Nanobody variants against a Burkholderiales glutaredoxin family protein

The target is a glutaredoxin family protein from Burkholderiales: MTSAEASARPGKRWREWLALALAAGVGWGASQFWGARQAEQARAELAARARPGEILMFSATWCGVCKQAHRWLQEAGVPYLACEVDVDPQCRERWQALGGGGTPLFLVKGQTVLGFRPERLAEALKDAGAAPR

The starting nanobody, numbered sequentially along its chain as the target is: QVQLVESGGGLVQSGDSLRLSCTASGRTDSILLMGWYRQAPGKRRELVADIASGGNTIYADSVKGRFTISRDNTKDTVYLQMNSLKPEDTAVYYCNALDAAEARDYWGKGTQVTVSS

This is the structural model for those sequences.
């Protein structure tokens, strides 16, 4: 009983666990830093590129992520149009024809983006601004 | 203000083809979607096909593979090629344009399509 416990050197295993914990902490911190930079780059690109008439948001009045998207886009100064799939029959029909599947759904000059992903919105504007492939 | 003028409706037999056209005029630079809705007697108006300013298309399931929407960007004109027509395609077909700058839809007066068996 005691020899099995003593074979695991506390100092060596403790340092191995500390090293793993430190590496995990650095990895977590690096991922948070990259995420914040990507979000700021997407904000800057959307603010610079988006024009009235280019972005339609299929929203629902009860949708929490849609409220976050409205706030974010408004604070970033990004022009967009929204329609509410739960109260507007034409909005609902277009949303369903695009596959539905949830809200928010963005239509960016003919490209769809499901969910609120500012980096994907910025990519969609770039692709739509390029010559047709 | 956007005006929509449709043409190409008519009476045809089952299996025939028709081509509808719709030309937009006025302030057309902020039109996000153009397309076609239809309304049969006693039914709600339903989406048939849309085409976005970037060229992507949307079709109702009932017309996929038979109908094709296309756009001539130089003329602000959309076309609906309707192949393999069926009696259930009988309806008034309305051109629609979604103008994002004014946050409103514009509608044509409609053109009748009748498919006899």

Every structure here, and every gain, loss or tie, is a computed estimate rather than a measurement.

N56A is predicted to be harmless. In CDR2, N56 lies against the target's loop residue G110 and hydrogen-bonds to its backbone. Alanine keeps the packing without the bond, which suggests that the bond contributes little. The starting design remains the current lead.

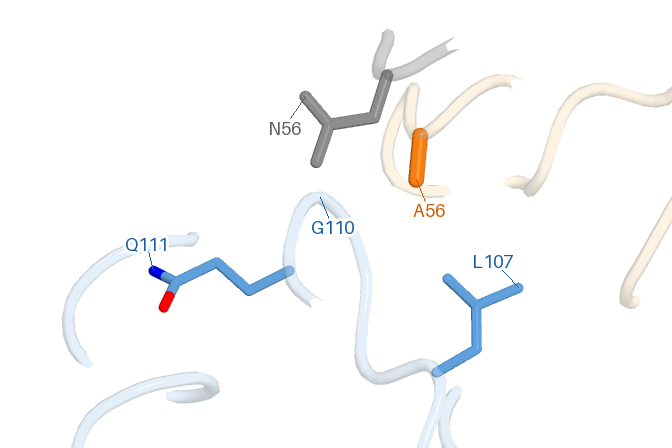
N56A near target L107, G110 and Q111, with the old side chain gray, the new one orange and target residues blue. Here and below, any dashes link polar atoms that lie close in one sampled model; only those that persist from model to model count as bonds in the text.

With I58Y, the nanobody is expected to be a weaker binder. This CDR2 isoleucine rests on L98 of a target helix, a natural pairing of aliphatic side chains. The tyrosine variant cannot be placed reliably, perhaps because the ring is too large for the spot.

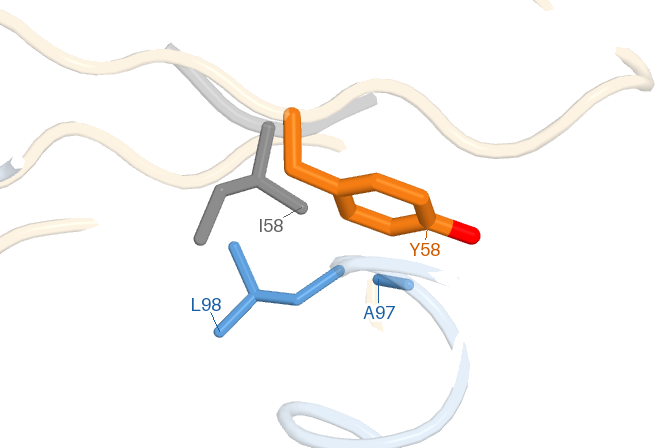
I58Y, laid onto the earlier pose, beside target A97 and L98.

G54N, also in CDR2, is predicted to be harmful. The glycine only grazes target K109, and asparagine leaves the binding mode uncertain. The loop may need glycine's backbone freedom or small size.

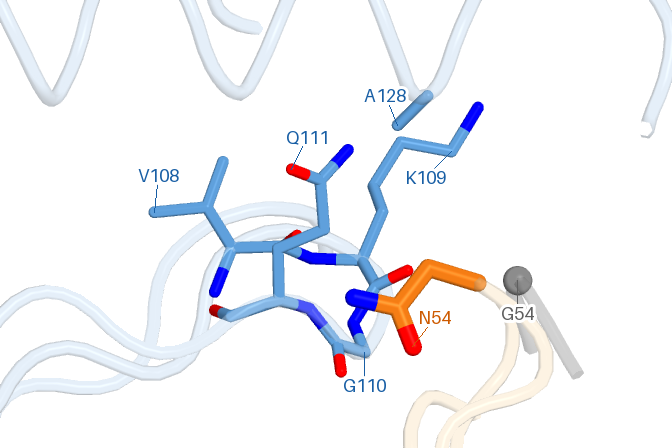
G54N, laid onto the earlier pose, near target K109, G110 and Q111.

L33W is expected to weaken binding. From CDR1, leucine packs against both the target's helical R94 and its strand residue L107. No dependable complex emerges with tryptophan, which plausibly crowds that space.

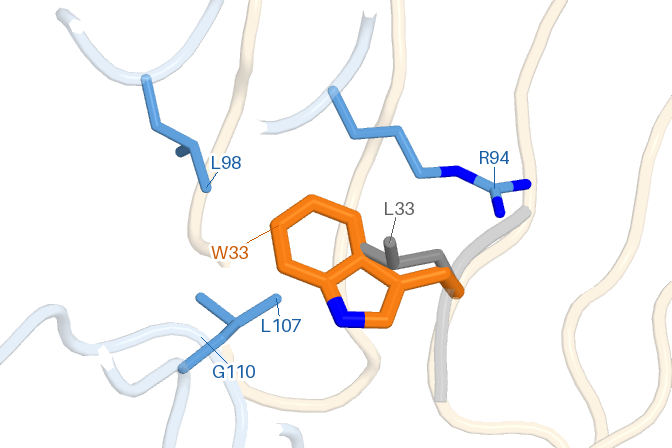
L33W, laid onto the earlier pose, with target R94, L98 and L107.

The A52N variant is predicted to be a weaker binder. This CDR2 alanine has no consistent contact with the target to lose, and the variant's placement is uncertain, so the contacts offer no explanation.

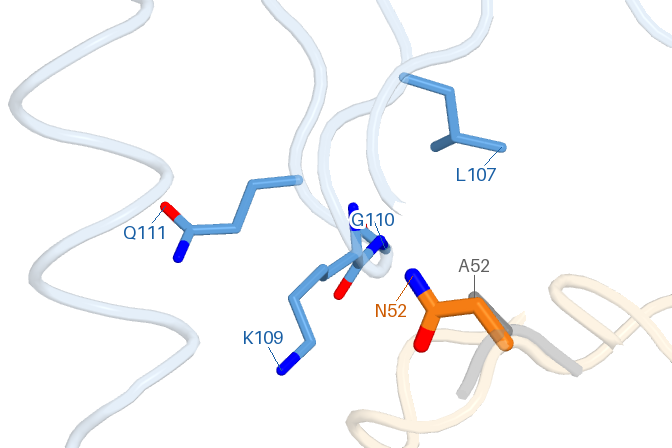
A52N, laid onto the earlier pose, near target L107, K109 and G110.

For L32P, the prediction is a harmful effect. The CDR1 leucine covers target G53 and L56, and with proline there is no convincing pose. Proline has less hydrophobic reach and restricts the backbone, and either could be responsible.

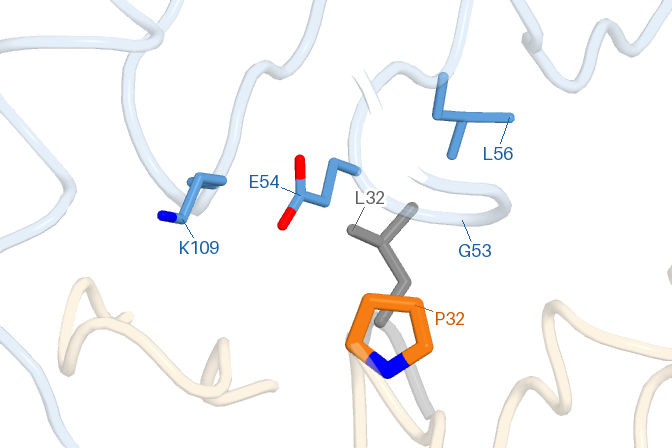
L32P with target G53, E54 and L56.

D105N is predicted to be helpful. In CDR3, D105 forms a salt bridge with target R94. Asparagine gives that up and hydrogen-bonds to target Q90 on the same helix, while the binder's framework Y37 gains its own bond to Q90. An amide can donate as well as accept hydrogen bonds, and R94 still has binder D50 as a counter-charge, which may make the trade worthwhile. This variant becomes the current lead.

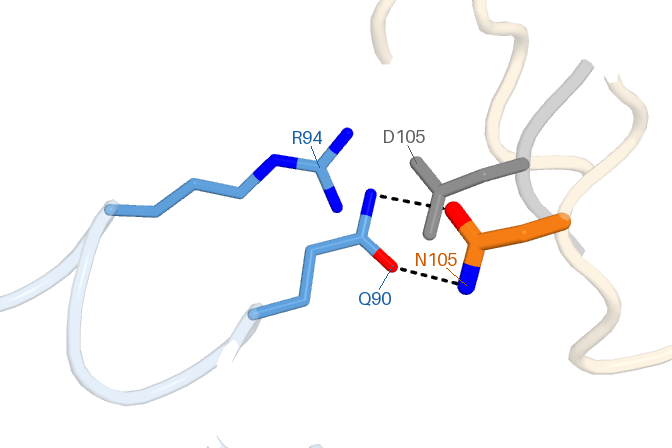
D105N with target Q90 and R94.

Adding S53K is expected to give a weaker binder. The CDR2 serine hydrogen-bonds to the backbone of target G53. Long, charged lysine is probably a poor substitute for a short hydroxyl at such close range, and the variant finds no reliable placement.

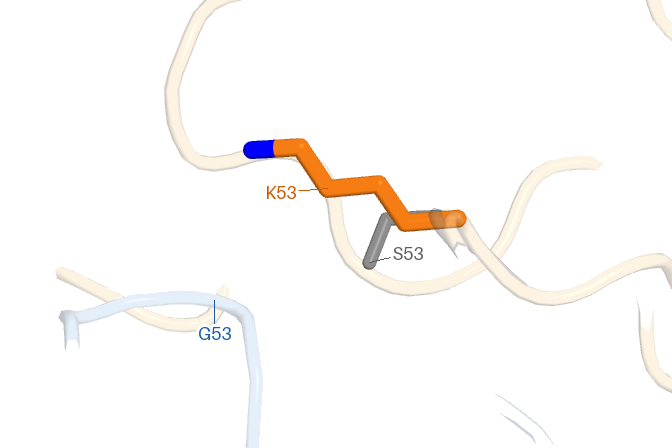
S53K beside target G53.

L98I is predicted to be very harmful. In the current lead, the binder's L98, in CDR3, packs against the target's strand residues L56 and L81. Isoleucine is just as hydrophobic, yet no trustworthy pose results. Its branch next to the backbone may disturb the fit or the loop's shape.

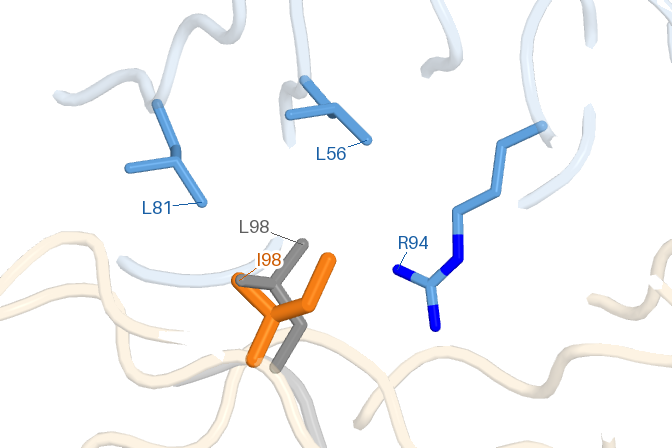
Binder L98I with target L56, L81 and R94.

L98W is expected to leave binding about the same. Tryptophan keeps the contact with target L81 but not L56, and the nanobody shifts. Binder L32 moves from target G53 and L56 to L81, and Y37 loses its bond to target Q90. Meanwhile, binder D50 gains packing against target R94, and N56 bonds to the backbone of target E54. Gains and losses appear to cancel, and the current lead keeps its leucine.

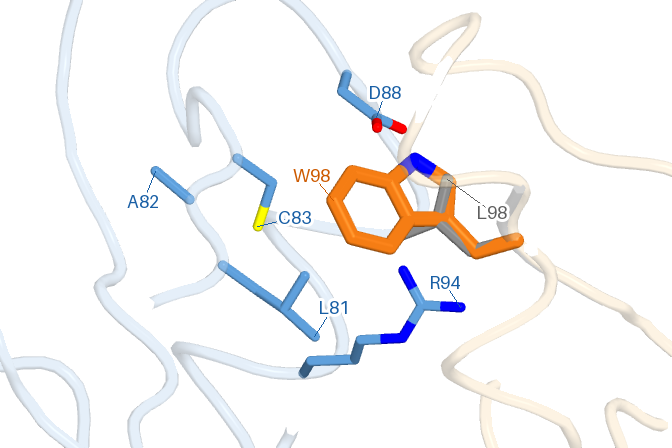
Binder L98W near target L81, C83 and R94, with the old binder laid onto the new pose.

The I58E variant is expected to be a much weaker binder. Isoleucine now sits on both A97 and L98 of the target, and glutamate leaves the complex poorly defined. Putting a charge against this nonpolar patch is likely costly. Taken with the tyrosine result, this suggests a need for a medium-sized hydrophobic side chain.

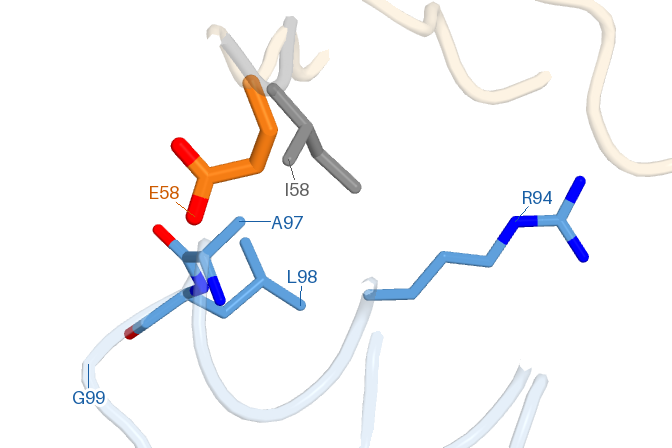
I58E, laid onto the earlier pose, with target R94, A97 and L98.

N56Q is predicted to be very helpful. Like alanine, glutamine drops the hydrogen bond to the backbone of target G110 while still lying against that residue. Being longer, it also reaches target L107. Since alanine changed little, the added reach is the likelier source of the gain. The current lead now carries D105N+N56Q.

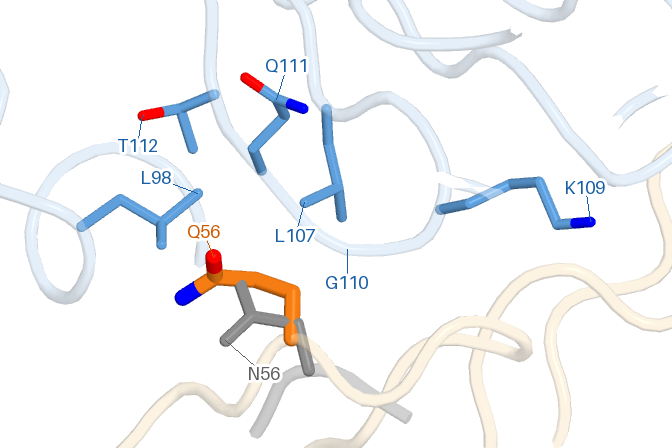
N56Q with target L107, G110 and T112.

The prediction for T57L is that it is harmful. This CDR2 threonine merely brushes target L98. Leucine makes no lasting contact, and binder L33 loses its packing against target L107. Any effect is probably indirect, through the shape of CDR2.

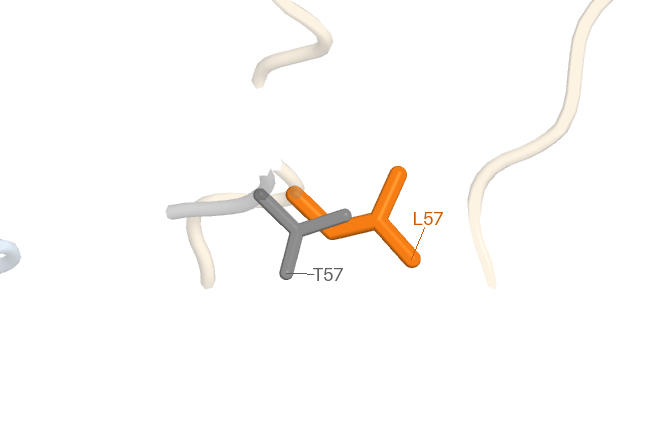
T57L, with no target residue close enough to draw.

S30P is expected to make a far weaker binder. The CDR1 serine lightly touches target P52 and G53. Proline does pack against P52, but in CDR3 both L98 and A100 lose target L81. A stiffer CDR1 may gain its local contact at the expense of more valuable packing elsewhere.

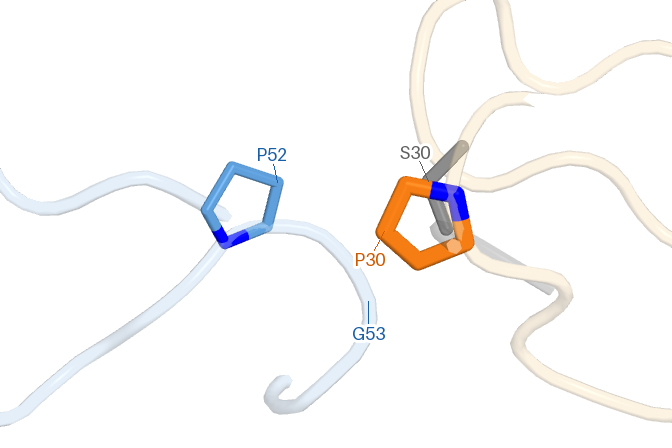
S30P beside target P52 and G53.

With A52D, the nanobody is expected to be a stronger binder. The alanine now skims target L107 and K109, whereas aspartate packs against K109 and hydrogen-bonds to the G110 backbone. Binder S53 regains its bond to the target's G53 backbone and Q56 picks up target T112, although L33 lets go of target L107. A negative charge near the lysine could explain why aspartate helps where asparagine hurt, but no salt bridge is seen, and asparagine was tried in a different background. A52D joins the current lead.

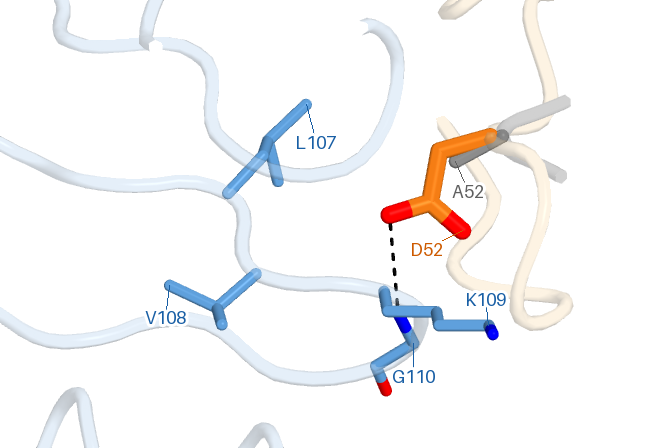
A52D with target L107, K109 and G110.

D50Q is predicted to be severely harmful. D50, in CDR2, supplies the remaining salt bridge to target R94, and with neutral, longer glutamine the nanobody has no credible placement. Unlike the acid at binder position 105, this one seems to anchor the interface.

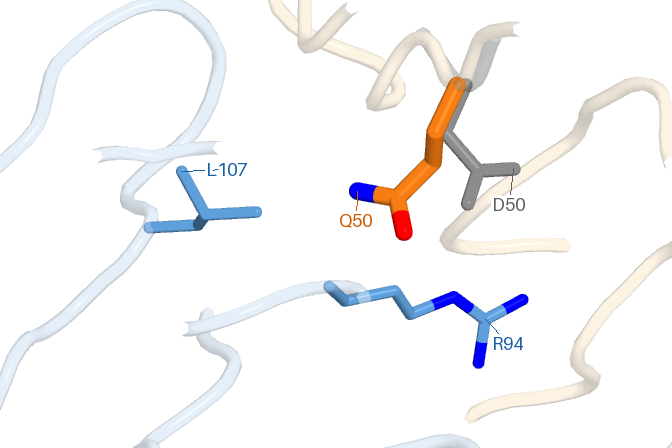
D50Q, laid onto the earlier pose, with target R94 and L107.

S53T is predicted to be harmless. Threonine retains serine's hydrogen bond to the target's G53 backbone, consistent with a position that wants a short hydroxyl side chain. The extra methyl brings no evident benefit, so serine stays.

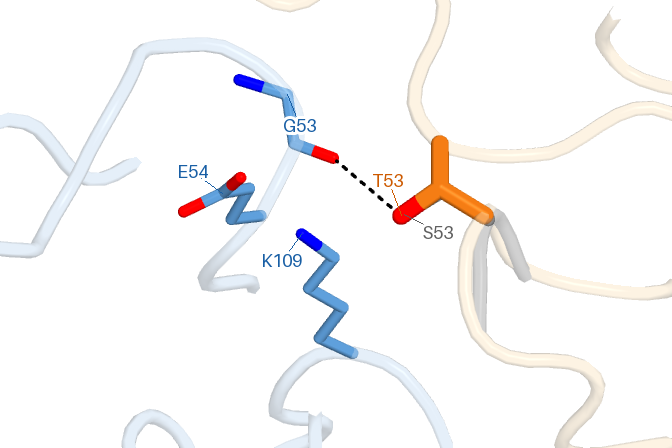
S53T with target G53, E54 and K109.

D29V is expected to make no real difference. Aspartate and valine alike only graze target P52, so this CDR1 position is probably too peripheral for the change in chemistry to matter. The edit is not carried forward.

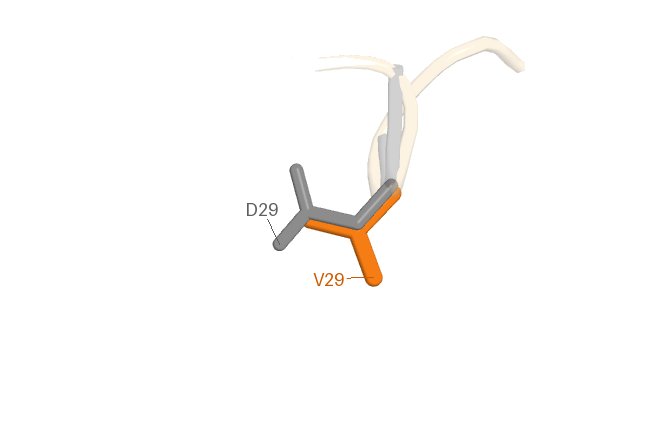
D29V, with no target residue near enough to be shown.

The best design overall combines A52D+N56Q+D105N. It has a confidently modelled interface and is expected to be a much stronger binder than the starting nanobody.

Its sequence is: QVQLVESGGGLVQSGDSLRLSCTASGRTDSILLMGWYRQAPGKRRELVADIDSGGQTIYADSVKGRFTISRDNTKDTVYLQMNSLKPEDTAVYYCNALDAAEARNYWGKGTQVTVSS

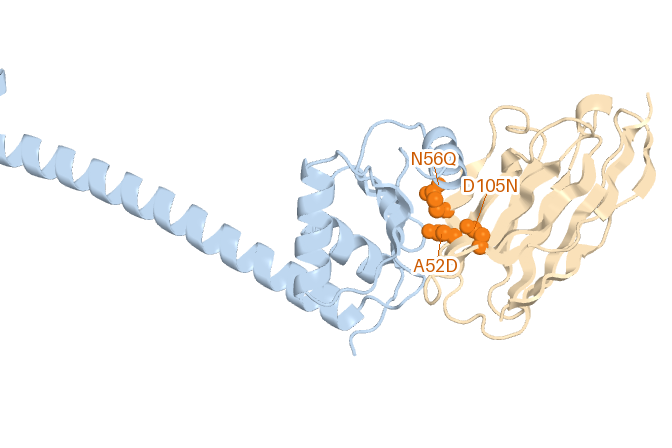
The final complex, with the target pale blue, the binder pale orange and side chains that differ from the start as orange spheres.

The predictions favor a binder that surrounds target R94 with one acid and several neutral polar groups. Binder D50 makes the salt bridge, while Y37, N96 and N105 hydrogen-bond to the arginine in the final model. Y37 and N105 also engage target Q90, and an amide is preferred to an acid at 105. The backbone of framework L47 bonds to target E93 on the same helix.

On the target's nonpolar patches, the predictions favor keeping the aliphatic side chains: binder L32 on target G53 and L56, L33 along R94, I58 on A97 and L98, and the binder's own L98 on L56 and L81, with A100 beside L81. Along the target's K109 to T112 stretch, they favor aspartate at binder position 52 and the reach of glutamine at 56. Next to these, 53 suits serine or threonine and 54 is best left as glycine.

The changes to avoid, on these predictions, are neutralizing D50 with glutamine, proline at 30 or 32, large aromatics at 33 or 58, glutamate at 58, lysine at 53, leucine at 57 and isoleucine at 98. An added contact is not enough by itself, since what it does to the rest of the interface appears to matter as much.